The target is the acetolactate synthase small subunit from Clostridia.

Target sequence: MKGIFSVLVENKDGVLSQISGLFARRGFNIDSLAVGETERHDISSMTIVSTGDQRTVDQIEKHLNKKLDVIKVRRLEETRSVLHELMLIKVSYSATNRSSLIELCSVMGAKIVHVSPKSMVIEFHAAPDVLTDFIELVRSFGILELQRTGTICMAKD

Starting binder sequence: MGFTIIPRTVDGREERIEAEDLEALEAVLLGFVENAEQYEFAAVTENGEEDRSALIAFGPGGRAPWSLHVYRVDMDALPVLARVADRLASQ

All structures and binding outcomes described here are computational predictions, and none has been measured.

## Step 1: Positions 44, 66 and 67

Editing the binder with V44→S/W66→Q/S67→W had a strongly negative predicted effect. In the starting design, the loop residue W66 lay against target L16 and E37 and shared a backbone hydrogen bond with E37, while V44 and S67 only grazed the target. The variant could not be placed reliably. Losing one large ring and adding another next door may have disrupted the fit, but no single edit could be blamed.

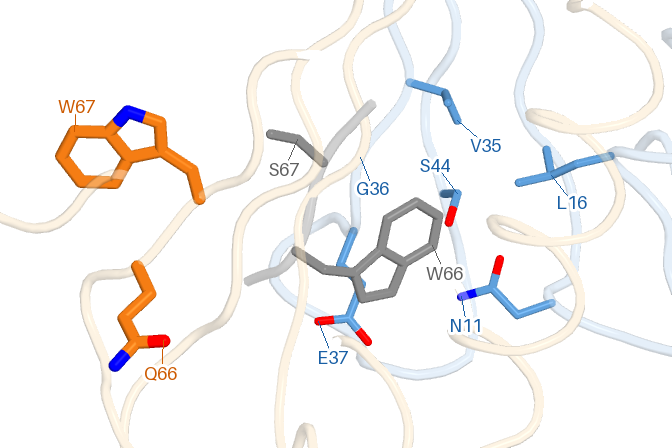
W66→Q/S67→W overlaid on the earlier pose near target L16, V35 and E37, with old side chains gray, new ones orange and target residues blue. Here and below, any dashes link polar atoms that lie close in one sampled model; only those that persist from model to model count as bonds in the text.

## Step 2: Position 50

The predicted effect of E50→L was positive. This binder loop position gave up a salt bridge with target R139 for light contact with L144 and L146, and binder S53 settled against target Q147. Exposed salt bridges often contribute little, so a nonpolar side chain may have suited these leucines better. The variant became the working design.

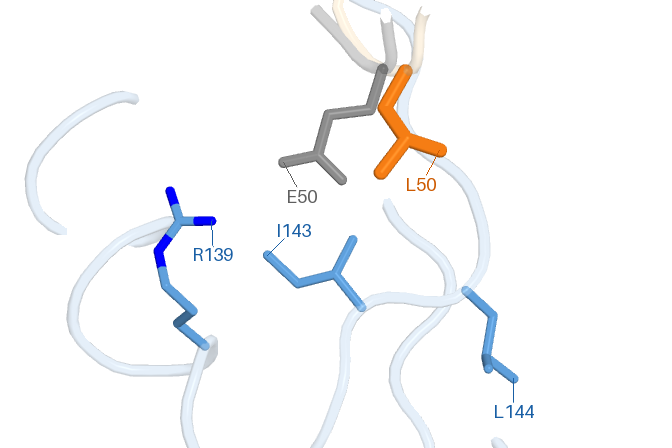
E50→L beside target R139, I143 and L144.

## Step 3: Positions 82 and 86

A82→H/D86→A produced a large negative predicted effect. Both positions lay in the binder's second helix, where A82 had rested against target L16, and D86 had hydrogen-bonded to the backbone of L16 and S17 and to the S17 side chain. No dependable pose emerged. Alanine cannot make those bonds, and histidine may have been too bulky, so either edit could have been responsible.

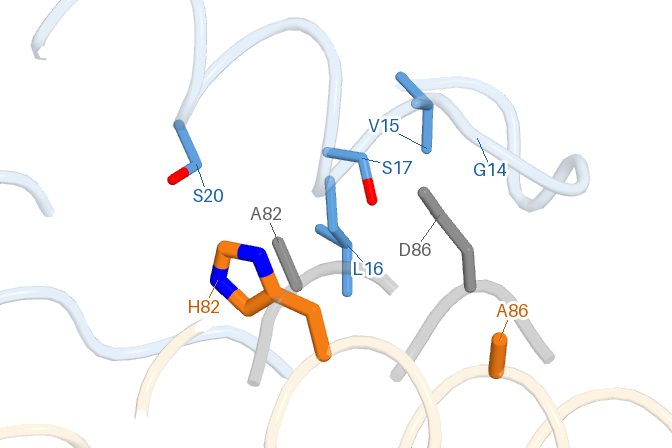
A82→H/D86→A near target G14, L16 and S17.

## Step 4: Position 86

On its own, D86→F was also strongly negative in the prediction. The aspartate had nestled against target G14 and L16 at the start of a helix, where backbone NH groups typically seek hydrogen-bond acceptors. Phenylalanine offers none, which may explain why the variant had no reliable placement.

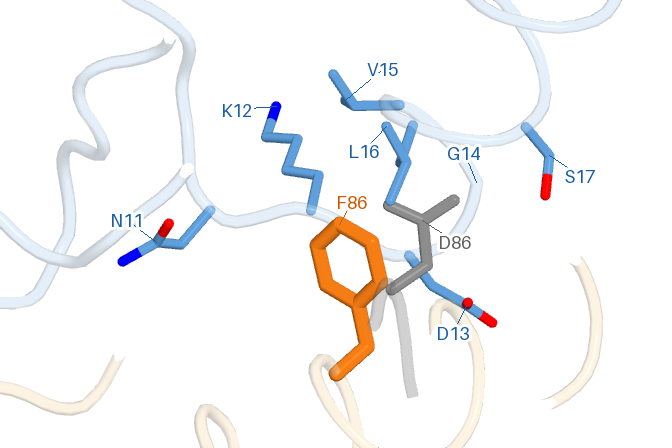
D86→F beside target G14, V15, L16 and S17.

## Step 5: Positions 72 and 78

With R72→G/L78→N, the predicted effect was sharply negative. Binder R72, in a loop, had lain against target D31 and bonded to it backbone to backbone, while L78 in the second helix had met target S20 and I30. The variant's pose was too uncertain to interpret. Glycine could have loosened the loop, and asparagine could have weakened the nonpolar contact with I30.

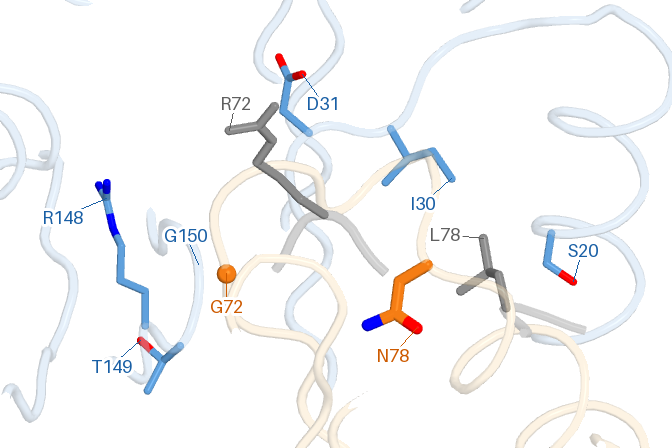
R72→G/L78→N overlaid on the earlier pose near target S20, I30 and D31.

## Step 6: Position 86

D86→N had a large negative predicted effect. Asparagine kept the hydrogen bond to the target S17 side chain but lost those to the L16 and S17 backbone, and binder W66 lost contact with target L16 and V35. Because the two side chains are similar in size, this suggested that the site favored the charge and paired acceptor oxygens of a carboxylate.

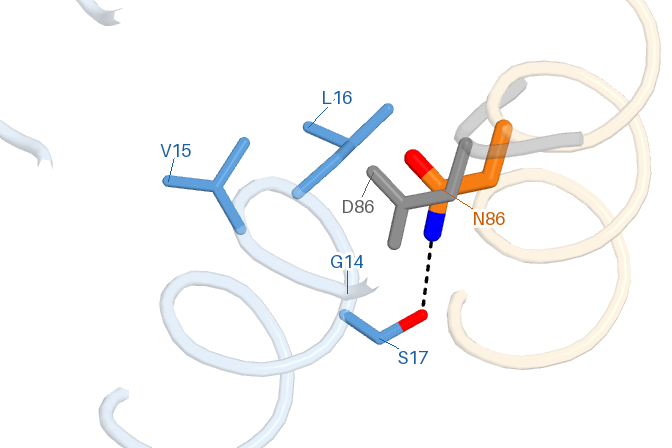
D86→N next to target G14, L16 and S17.

## Step 7: Position 55

For L55→E, the prediction was negative. This position in the binder's fourth strand was peripheral, brushing target Q147 before the edit and T149 afterward. However, binder S53 lost both its contact with target Q147 and its hydrogen bond to the R148 backbone. The new charge may have unsettled that strand.

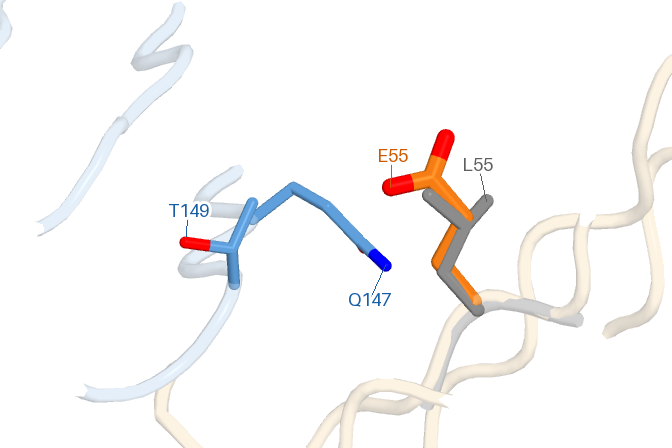
L55→E near target Q147 and T149.

## Step 8: Position 43

A43→V brought a strongly negative predicted effect. In the binder's third strand, valine pressed against target Q147, which alanine had only skimmed, and binder L50 and V73 also gained contacts. Yet S53 lost its hold on target Q147 and R148, and binder R72 lost its backbone bond to target D31. The added bulk probably shifted the binder at the expense of more useful interactions.

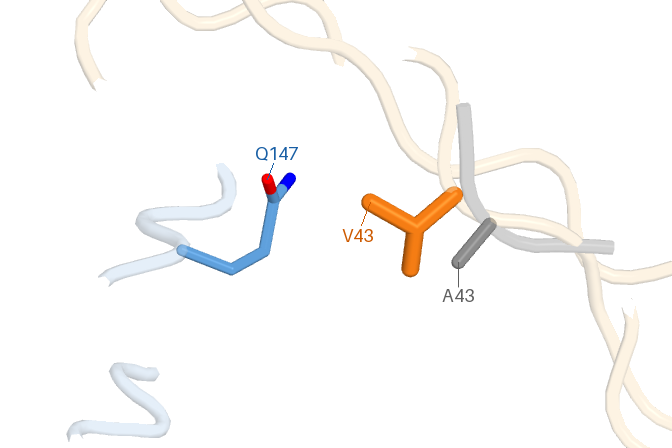
A43→V beside target Q147.

## Step 9: Positions 53, 68 and 70

The predicted effect of S53→D/L68→M/V70→G was heavily negative. Besides replacing the serine bonded to target R148, these edits altered the binder's fifth strand, where L68 and V70 had paired backbone to backbone with target V35 and L33. The variant found no trustworthy pose. Glycine favors strands much less than valine and may have undermined the pairing, although its effect was not isolated.

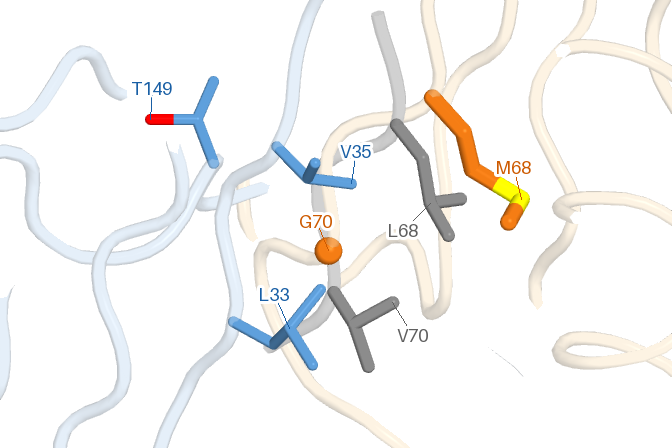
L68→M/V70→G overlaid on the earlier pose near target L33, V35 and T149.

## Step 10: Position 71

Y71→L came out negative in the prediction. In the binder's fifth strand, tyrosine had hydrogen-bonded to target R148 and lain against R148 and G150; leucine kept only the packing with R148. Binder L50 and H69 gained interactions, but S53 lost its contacts with target Q147 and R148. Tyrosine's flat ring and hydroxyl appeared to suit this spot better than a purely nonpolar group.

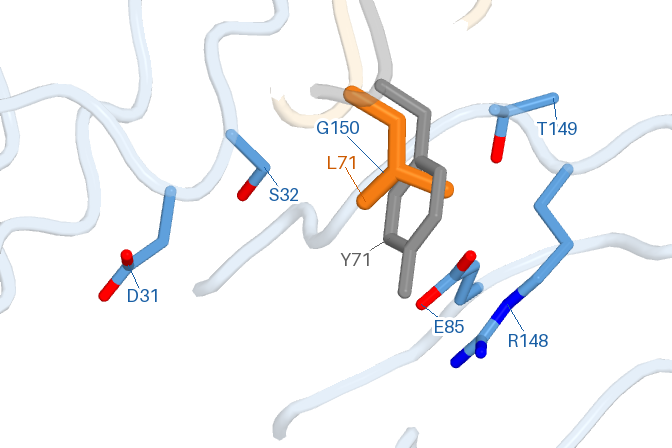
Y71→L near target R148, T149 and G150.

## Step 11: Position 66

A negative predicted effect followed W66→Y. Tyrosine preserved the packing and backbone bond with target E37 and added a hydrogen bond to target S44, but no longer reached L16 or V35. Binder R72 also lost its packing against target D31. The new polar bond apparently did not make up for the lost nonpolar coverage.

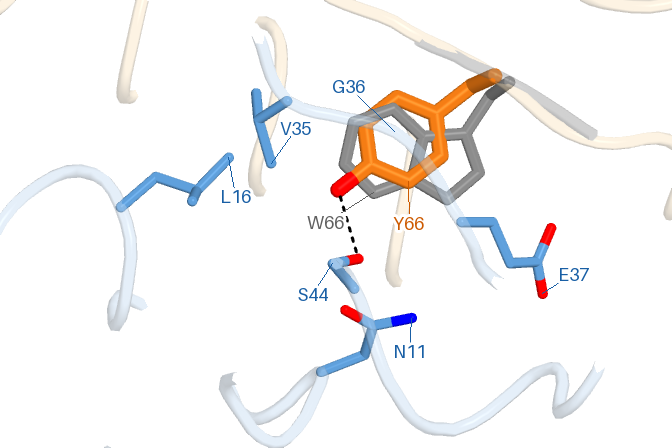
W66→Y among target L16, V35, E37 and S44.

## Step 12: Positions 51 and 53

Together, D51→E/S53→N had a positive predicted effect. In the binder loop, the longer E51 formed a salt bridge with target R139 and lay against L146, which aspartate had scarcely reached. N53 kept serine's contacts and added a hydrogen bond to target Q147, while binder H69 gained one to the target T149 backbone. Extra reach plausibly helped at either position, and the pair entered the working design.

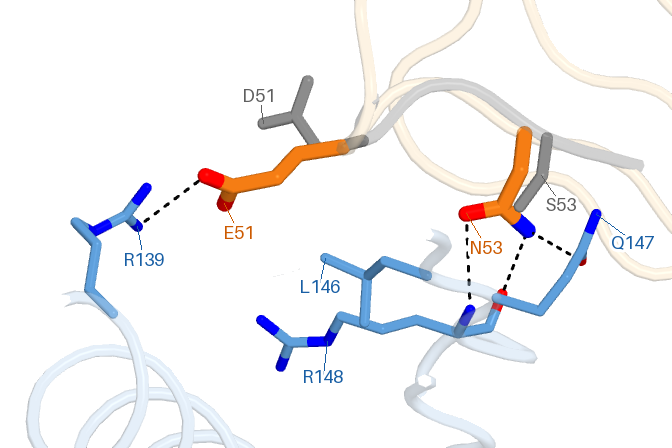
D51→E/S53→N beside target R139, L146, Q147 and R148.

## Step 13: Positions 72 and 83

R72→S/R83→A was predicted to have a large negative effect. Binder S72 kept the backbone bond to target D31 but lost the packing against it, while helix position 83 stayed in faint contact with target S17. Binder N53 lost its hydrogen bond to target Q147, though H69, Y71 and D86 gained contacts. Removing positive charge near D31 may have contributed, but the contacts did not fully explain so large a drop.

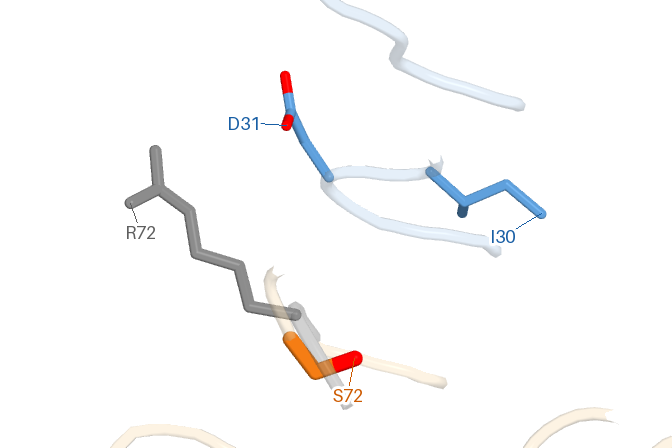
R72→S beside target I30 and D31.

## Step 14: Position 66

The prediction for W66→L was negative. Leucine still met target L16 and V35 but lost both the packing and the backbone bond with E37. Binder L68 also lost its packing against target V35, although H69 gained contact with A34. Since tyrosine and leucine each kept only part of tryptophan's footprint, the larger ring seemed better able to span the patch.

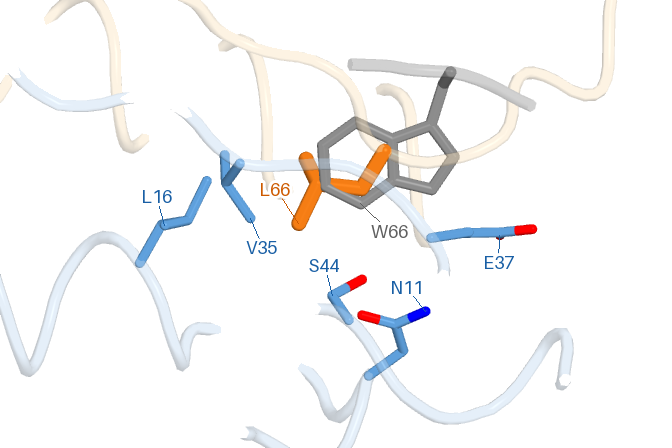
W66→L among target L16, V35 and E37.

## Step 15: Positions 20, 49 and 72

E20→R/E49→H/R72→K yielded a positive predicted effect. Binder loop positions 20 and 49 made no persistent target contact before or after. K72 kept arginine's packing and backbone bond with target D31 and added a salt bridge to it. That bridge was a plausible source of the gain, but removing two negative charges could also have mattered. All three edits joined the working design.

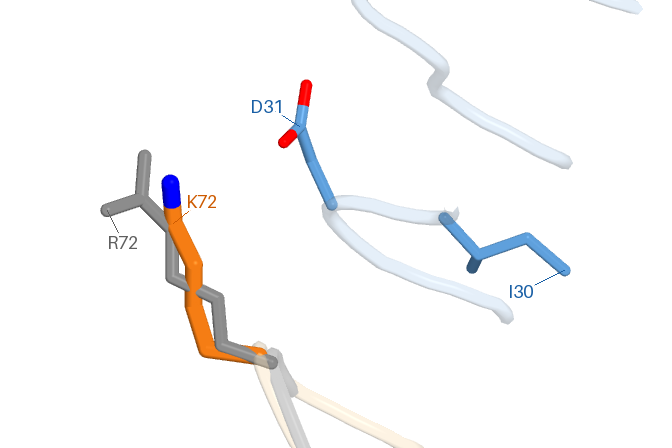
R72→K beside target I30 and D31.

## Step 16: Positions 85 and 86

For A85→V/D86→H, the predicted effect was negative. In the binder's second helix, V85 made fuller contact with target L16, and H86 lay against target D13 and G14 without any of aspartate's hydrogen bonds. Binder A82 gained contact with target S17, but W66 left L16 and L78 left S20. The added packing apparently could not replace what was lost.

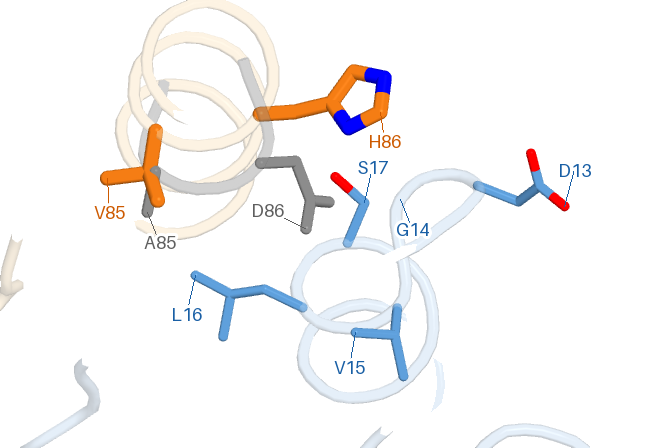
A85→V/D86→H near target D13, G14, L16 and S17.

## What the predictions favor

The best design was the working design from step 15. It carried E20→R/E49→H/E50→L/D51→E/S53→N/R72→K and had a confidently modelled interface, with a strongly positive predicted effect relative to the start.

Final binder sequence: MGFTIIPRTVDGREERIEARDLEALEAVLLGFVENAEQYEFAAVTENGHLERNALIAFGPGGRAPWSLHVYKVDMDALPVLARVADRLASQ

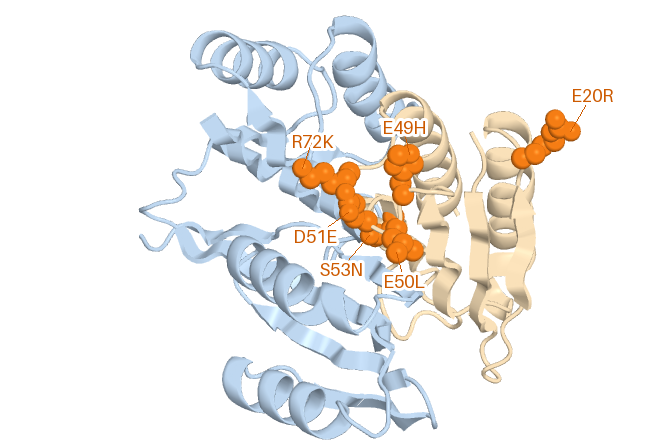
The final complex, with the target pale blue, the binder pale orange and side chains that differ from the start as orange spheres.

The predictions favor a binder strand that pairs with target L33 and V35 through nonpolar residues such as V70 and L68. At one end, they favor tryptophan at binder position 66, spanning target L16, V35 and E37. At the other, they favor a long, positive side chain at 72 facing target D31. The binder's second helix supplies nonpolar M75, L78 and A82 along target F23, I30 and L16, with aspartate at 86 bonding to L16 and S17.

Along target I143 to T149, the preferred mix is leucine at binder position 50, glutamate at 51, and hydrogen-bonding T45, N53, H69 and Y71. In the final model, L50 met target I143 and E51 lay against L146, though its salt bridge was no longer evident.

The predictions argue against replacing binder D86 or Y71, shrinking W66, or adding bulk at 43 or negative charge at 55. More tentatively, they disfavor glycine at 70 and short side chains at 72, which were tested only in combinations. They also caution against gaining packing at the cost of established hydrogen bonds.